Engineer: A lone tyrosine sits among the helical residues of this site on bacterial small ribosomal subunit protein bS20.

The target sequence is: MPNTRSAAKRVRSSQARRLYNRSIKSRVRTLVKKFEQAVQSGEKELAVERYRAAASALDKAAAKGVVHKNLAARKKSRMATKLASLA

The starting nanobody is: EVQLQASGGGLVQAGGSLRLSCAASRSLSSILLLGWYRQAPGKQRELVASIVDDGTTYYPDSVKGRFAISRDNAENTVYLQMNSLKPEDTAVYYCNTLTFRARSFWGQGTQVTVSS

The two are predicted to dock like this:
Amino acid sequence: MPNTRSAAKRVRSSQARRLYNRSIKSRVRTLVKKFEQAVQSGEKELAVERYRAAASALDKAAAKGVVHKNLAARKKSRMATKLASLA
Amino acid sequence: EVQLQASGGGLVQAGGSLRLSCAASRSLSSILLLGWYRQAPGKQRELVASIVDDGTTYYPDSVKGRFAISRDNAENTVYLQMNSLKPEDTAVYYCNTLTFRARSFWGQGTQVTVSS
Repeated sequence: MPNTRSAAKRVRSSQARRLYNRSIKSRVRTLVKKFEQAVQSGEKELAVERYRAAASALDKAAAKGVVHKNLAARKKSRMATKLASLA
Repeated sequence: EVQLQASGGGLVQAGGSLRLSCAASRSLSSILLLGWYRQAPGKQRELVASIVDDGTTYYPDSVKGRFAISRDNAENTVYLQMNSLKPEDTAVYYCNTLTFRARSFWGQGTQVTVSS
């Protein structure tokens, strides 16, 4: 059985990963919100830039397993619909 | 500047299929989003399919499972495969591109008529 030092190390590693994942989700949420604000304001060039940033963050979060691939795909699809509304 | 040439419309019986094509005058690599829209008489134009440069697609529920958008970068062409067509799919269909510089370009429409 692992000693107390090994158990404490596993707890610290788990907490660090949880905080890391939360920071990634928070950044994704912020980037998506900024994209949506640019669309609502009709700022087409800014919306394209912010779409690319938000989509990239979603893909990275999915690749790291922080969010499920299906959630990332659905969110990108909804963002693409909003981007299409600027057409 | 992107010029778009849409084609492939026609008259088809309900349950039939059509494939629309939209040829672009420049490389699709410069285009962020491609979309197919339709407008029936007396109705607003509506998005029926879109594809982003990373392959992400969208379809509204009214056509999901029946329509498929695809792109062929070698031919600079976007396709809309329309299956199990219904009379309510009757409309003029338009393709649109949105570039990475947020410029939007429309093709001329192609008529799709689905008879019962």

How do they meet?

Analyst: All structures and outcomes here are computed, with no experiment behind them. That tyrosine, target Tyr51, touches binder Leu32 in CDR1 and Val52 in CDR2. CDR2 also reaches target Lys76, Ser77 and Thr81, while CDR1 and CDR3 share target Leu83.

Engineer: Take binder mutations Ile31→Phe and Tyr58→Asn. Ile31 in CDR1 has no stable contact, and Tyr58 in CDR2 rests against target Thr81.

Analyst: The modelled interface improves, making this the running best. Asn58 hydrogen-bonds to target Ser77 and Thr81, although binder Thr57 loses its backbone bond to Ser77. Phe31 finds no steady partner. A small amide plausibly suits those hydroxyls, but neither mutation is tested alone.

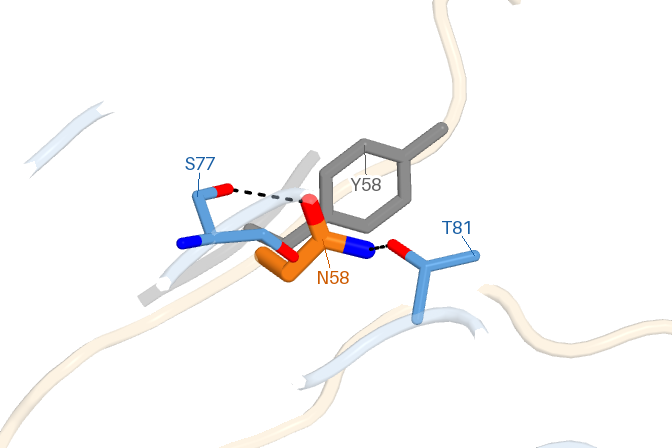
Tyr58→Asn, with the old side chain gray, the new one orange, and target Ser77 and Thr81 blue. These views use one predicted model apiece and draw its polar contacts as dashes; the text counts only contacts that most of the models share.

Engineer: What about Thr99→Asp and Ala102→Gly in CDR3? Thr99 grazes target Val48, and Ala102 lies against target Lys44, Glu45 and Val48.

Analyst: Predicted affinity holds about level, so the running best stays. Asp99 still grazes Val48, while Gly102 only brushes alanine's partners. Binder Leu98 gains contact with Val48, perhaps offsetting this and losses elsewhere.

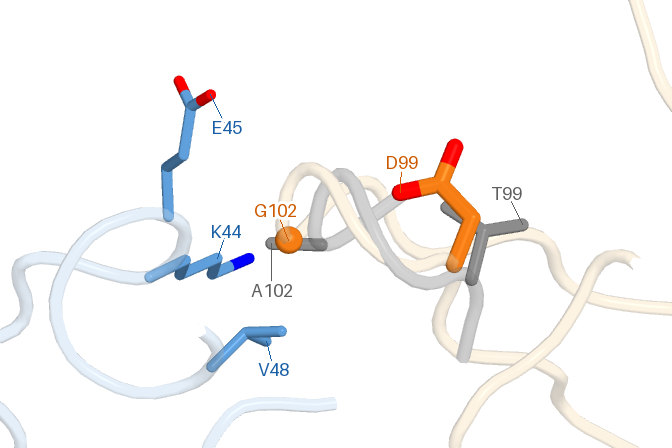
Ala102→Gly and Thr99→Asp near target Lys44, Glu45 and Val48.

Engineer: And Asn58→Ser with Thr99→Trp? Asn58 bonds to target Ser77 and Thr81, and Thr99 skims target Val48.

Analyst: Predicted affinity falls sharply. Ser58 keeps the Thr81 bond but merely touches Ser77, and Trp99 has no lasting contact. Despite new contacts elsewhere, CDR3 loses packing against target Glu45, Arg52 and Ala87. Either the shorter serine or the bulky tryptophan could be responsible.

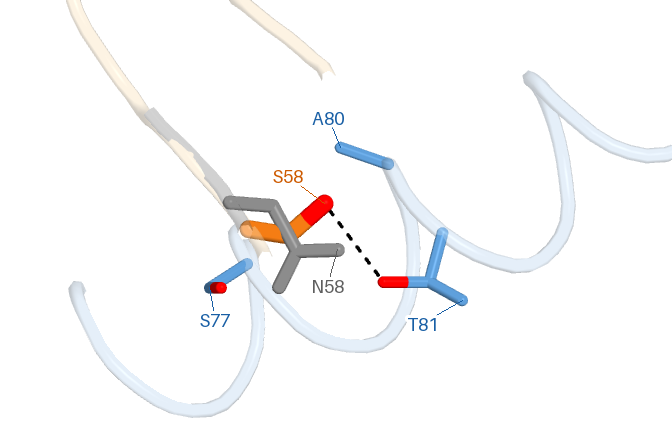
Asn58→Ser beside target Ser77, Ala80 and Thr81.

Engineer: Suppose Asn58→Asp changes that same hydrogen-bonding residue, and Ser104→Met changes a CDR3 contact with target Ala87.

Analyst: The modelled interface deteriorates badly, and no reliable pose emerges. Aspartate adds charge and lacks the amide's hydrogen-bond donor, while methionine adds bulk, but there are no contacts to settle the cause.

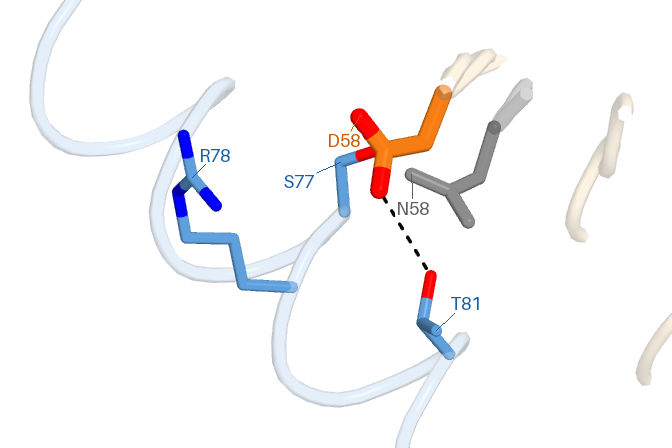
Asn58→Asp with target Ser77, Arg78 and Thr81.

Engineer: How does Thr57→Asn fare? This CDR2 threonine now only brushes target Ser77.

Analyst: The modelled interface is essentially unchanged, and the mutation is not kept. Asn57 brushes Ser77 too, suggesting this side chain contributes little.

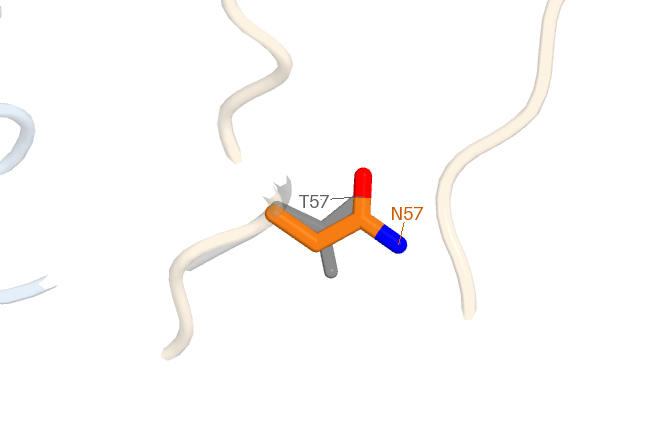
Thr57→Asn, with no target residue close enough to draw.

Engineer: Next door, Thr56 leans on target Lys76. What does Thr56→Phe do?

Analyst: Predicted affinity rises, and Phe56 joins the running best. Its ring covers target Lys76 and Ser77. Binder Asn58 also gains a hydrogen bond to the Ser77 backbone and packing against target Ser77 and Ala80. The ring probably suits lysine's long hydrocarbon stem and helps seat CDR2.

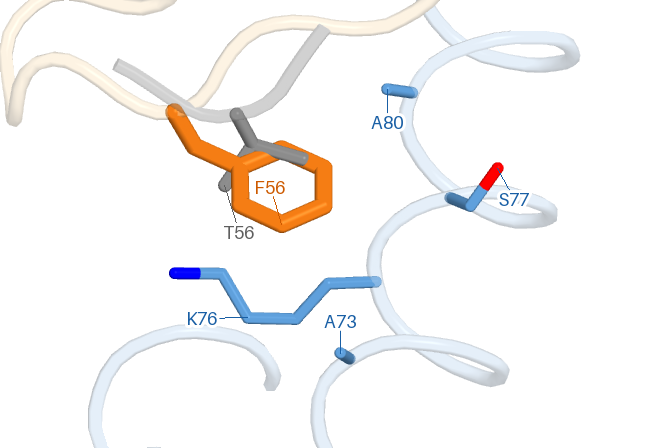
Thr56→Phe among target Ala73, Lys76, Ser77 and Ala80.

Engineer: Consider Asp54→Glu with Leu98→Phe. Asp54 in CDR2 forms a salt bridge with target Lys76, close to the like charge of target Asp59. Leu98 in CDR3 touches target Leu83.

Analyst: There is a large fall in predicted affinity, with no dependable pose to explain it. Both side chains grow, so crowding is one possibility.

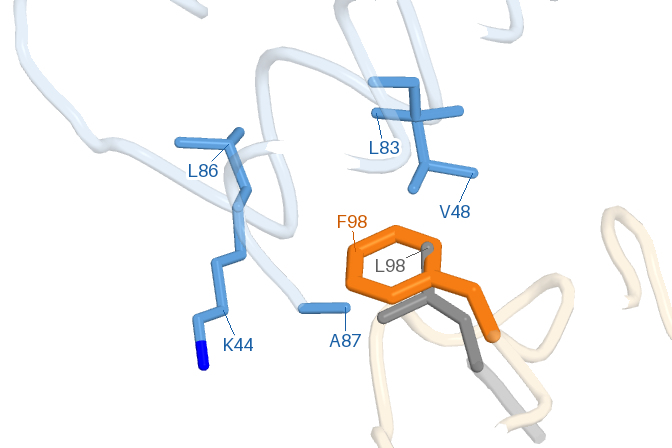
Leu98→Phe with target Lys44, Val48, Leu83, Leu86 and Ala87.

Engineer: What of Leu33→Gly? That CDR1 leucine nestles against target Leu83 and Ala84.

Analyst: This mutation alone makes the modelled interface deteriorate severely, and the binder cannot be placed with confidence. Glycine removes the hydrophobic side chain and may also loosen the loop.

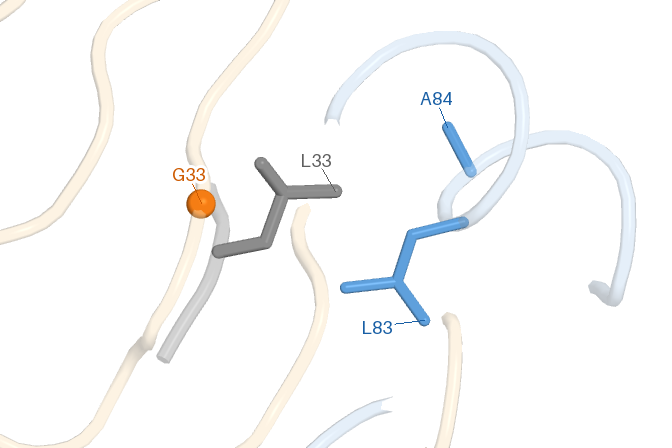
Leu33→Gly beside target Leu83 and Ala84.

Engineer: Now Leu32→Gln and Asn58→Arg. Leu32 contacts target Val48, Tyr51 and Leu83, while Asn58 engages target Ser77, Ala80 and Thr81.

Analyst: Predicted affinity falls steeply, and the binder adopts a different pose. Gln32 meets target Tyr20, while Arg58 skims target Leu19, Arg22, Ser23 and Ser26. A polar group in the hydrophobic patch, a long arginine, or both may disfavor the original site.

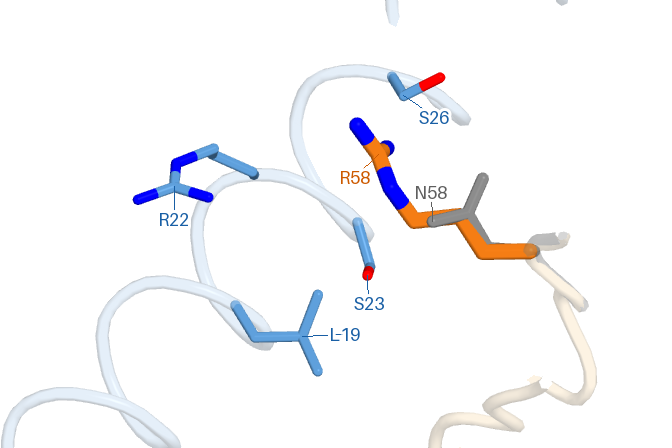
Asn58→Arg near target Leu19, Arg22, Ser23 and Ser26, with the old binder laid onto the new pose.

Engineer: And Asp54→Ser with Arg101→Lys? Asp54 pairs with target Lys76, and Arg101 in CDR3 just reaches target Glu45.

Analyst: The modelled interface deteriorates greatly. Ser54 has no steady partner, Lys101 stays marginal, and binder Val52 loses target Tyr51. The missing salt bridge is a likely contributor, though this design does not isolate it.

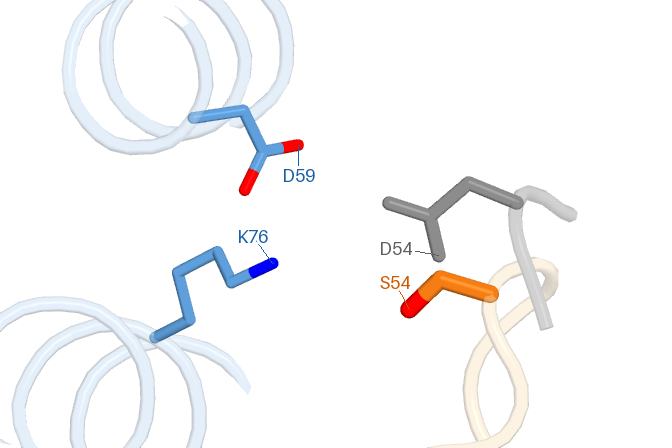
Asp54→Ser with target Asp59 and Lys76.

Engineer: What happens with Phe56→Val and Asn58→Arg? The ring covers target Lys76 and Ser77, and the amide bonds to target Ser77 and Thr81.

Analyst: Predicted affinity falls a long way. Val56 touches the same residues as the ring, and Arg58 still bonds to Ser77 and Thr81, but loses the Ser77 backbone bond and target Ala80. Size and fit seem to matter beyond simply having partners.

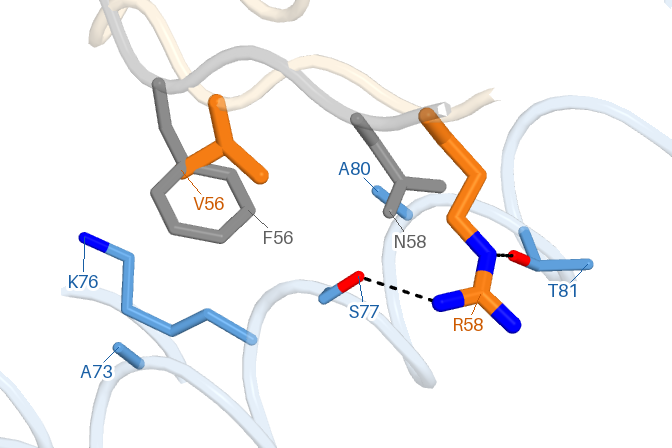
Asn58→Arg and Phe56→Val with target Ala73, Lys76, Ser77, Ala80 and Thr81.

Engineer: From those same contacts, what about Phe56→Tyr and Asn58→Ser?

Analyst: The modelled interface deteriorates heavily. Tyr56 lies against target Ala73 and Lys76, leaving Ser77, and Ser58 retains only the bond to target Thr81. Releasing Ser77 at both positions may be the cost.

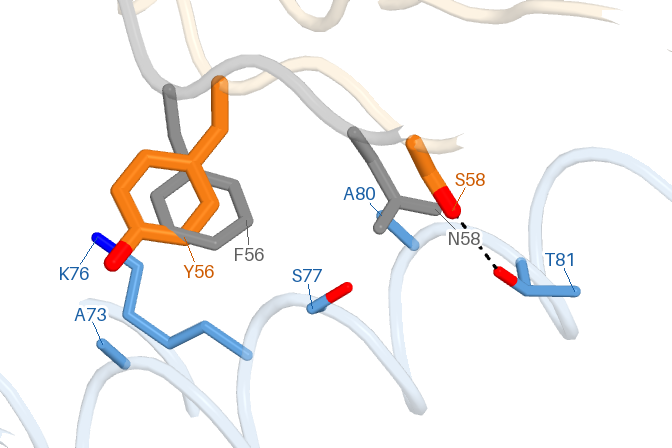
Phe56→Tyr and Asn58→Ser with target Ala73, Lys76, Ser77, Ala80 and Thr81.

Engineer: Take Leu34→Met and Val52→Leu. Leu34 in CDR1 has no regular target contact, and Val52 touches target Tyr51.

Analyst: The modelled interface improves, and both enter the running best. Leu52 still meets Tyr51, and Met34 makes no stable contact. Leucine may fill the space beside the ring better, but the unchanged contacts do not explain the gain or assign the credit.

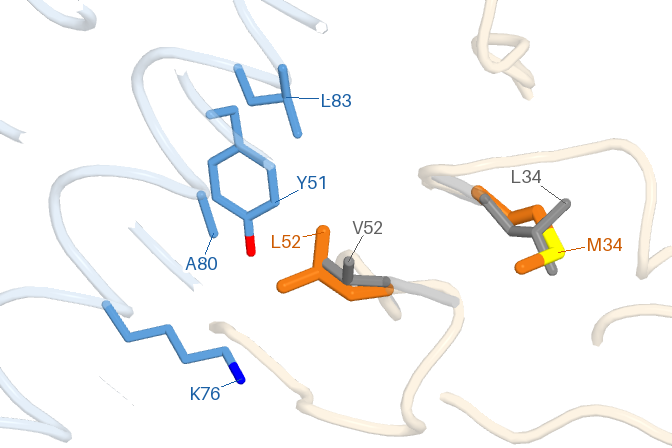
Val52→Leu and Leu34→Met with target Tyr51, Lys76, Ala80 and Leu83.

Engineer: And Leu52→Val with Phe100→Asp? Leu52 meets target Tyr51, and Phe100 in CDR3 lies along target Arg52.

Analyst: Predicted affinity falls sharply, even though binder Asp100 and Asp53 both form salt bridges with that arginine. Val52 keeps Tyr51, while binder Ala102 loses target Val48. Charge pairing may be a poor substitute for the ring's packing, but the smaller valine could also contribute.

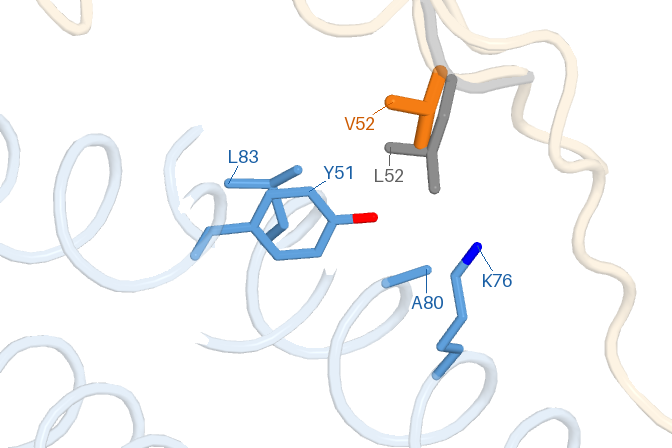
Leu52→Val with target Tyr51, Lys76, Ala80 and Leu83.

Engineer: How about Leu33→Asn and Ala102→Val? Leu33 contacts target Leu83 and Ala84, and Ala102 contacts target Lys44, Glu45 and Val48.

Analyst: The modelled interface deteriorates drastically, leaving no trustworthy pose. As with glycine, losing the hydrophobic side chain at 33 could explain it, although valine might also crowd its neighbors.

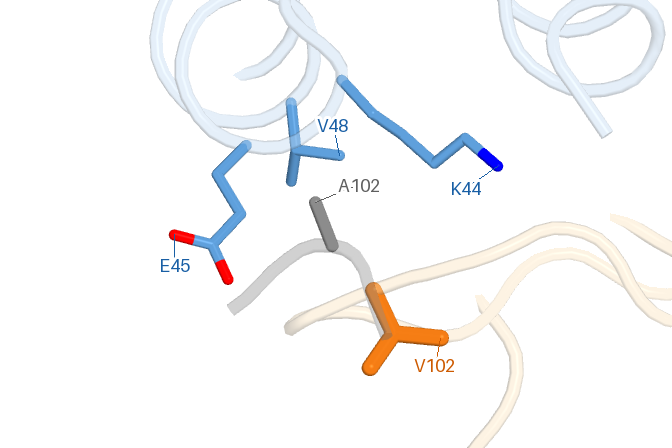
Ala102→Val near target Lys44, Glu45 and Val48.

Engineer: What does Asn58→Phe do alone, replacing the amide that bonds to target Ser77 and Thr81?

Analyst: It brings a steep fall in predicted affinity. Phe58 rests against target Ala80 and Thr81, but the hydrogen bonds vanish. Nonpolar contact apparently cannot replace the amide's polar fit.

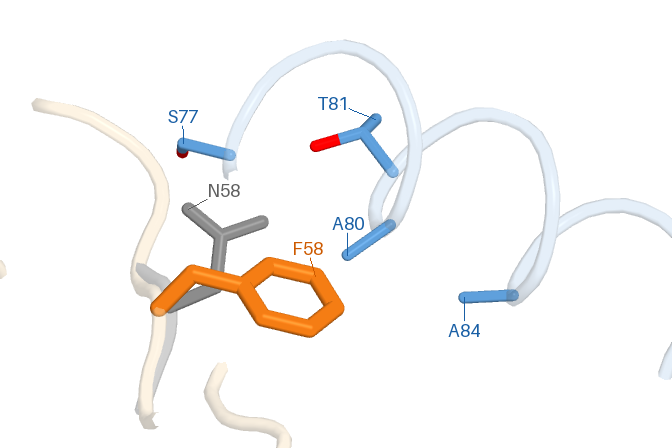
Asn58→Phe beside target Ser77, Ala80, Thr81 and Ala84.

Engineer: Asp54→Lys reverses a charge that pairs with target Lys76 and sits near target Asp59. What follows?

Analyst: The modelled interface deteriorates by a wide margin. Lys54 bridges to Asp59 instead, and target Ala80 trades contact with binder Asn58 for binder Leu52. Pairing with Lys76 seems worth more than relieving the repulsion from Asp59.

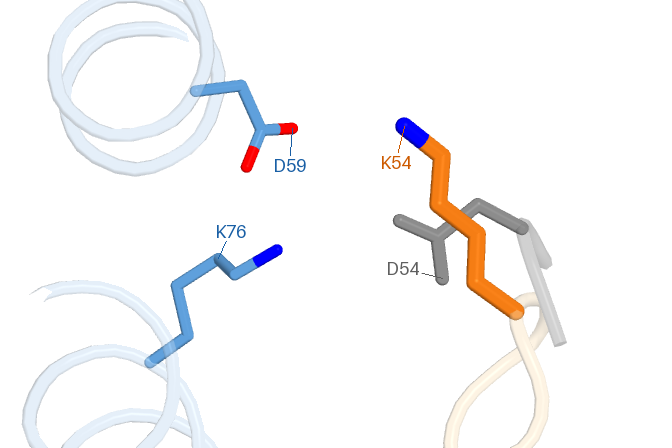
Asp54→Lys with target Asp59 and Lys76.

Engineer: And Asp54→Tyr with Leu98→Ile, changing the partners of target Lys76 and Leu83 respectively?

Analyst: Predicted affinity falls far, and the pose is too uncertain to read. Tyrosine removes the charge and isoleucine branches nearer the backbone, and either could disturb the fit.

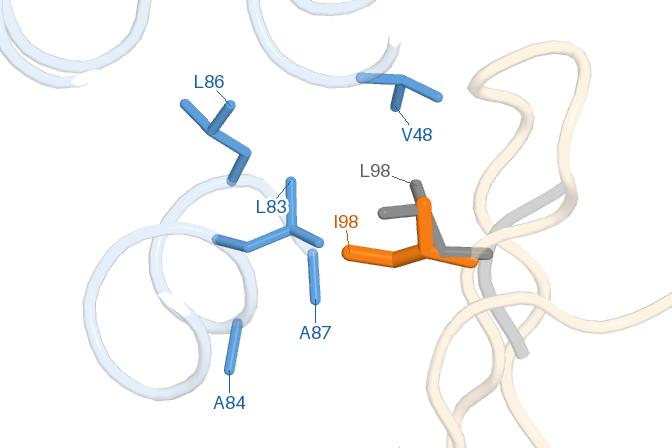
Leu98→Ile with target Val48, Leu83, Ala84, Leu86 and Ala87.

Engineer: Which design comes out best overall?

Analyst: The one carrying Ile31→Phe, Leu34→Met, Val52→Leu, Thr56→Phe and Tyr58→Asn. Its interface is confidently modelled, and its predicted affinity is far above that of the start.

Its sequence is: EVQLQASGGGLVQAGGSLRLSCAASRSLSSFLLMGWYRQAPGKQRELVASILDDGFTNYPDSVKGRFAISRDNAENTVYLQMNSLKPEDTAVYYCNTLTFRARSFWGQGTQVTVSS

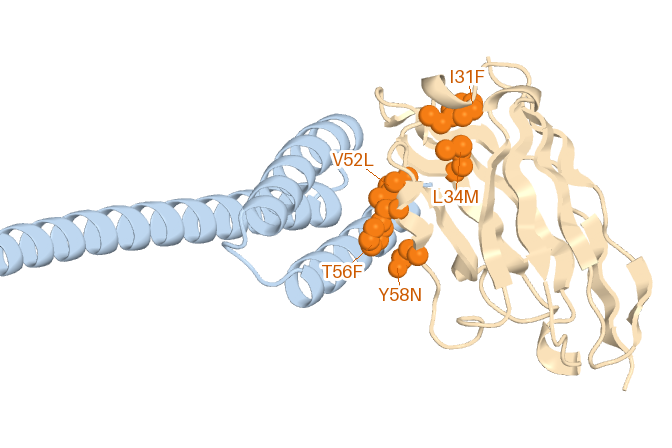
The final complex, with the target pale blue, the binder pale orange, and side chains that differ from the start as orange spheres.

Engineer: So what does this target want from a binder?

Analyst: The predictions favor hydrophobic cover for target Val48, Tyr51, Leu83 and Ala84, supplied by binder leucines 32, 33, 52 and 98, with the clearest evidence for Leu33. In CDR2 they favor aspartate at 54 for target Lys76, phenylalanine at 56 over target Lys76 and Ser77, and asparagine at 58 for target Ser77 and Thr81. Binder Phe100 against target Arg52 looks worth keeping, though it is never changed alone. Binder positions 57, 99 and 102 tolerate some modest changes.

They disfavor stripping the side chain from 33, reversing the charge at 54, and placing phenylalanine at 58. Paired mutations also caution against polar residues at 32 or 33 and the other replacements tried at 54 and 58. A new salt bridge is no assurance of higher predicted affinity when it costs an existing contact.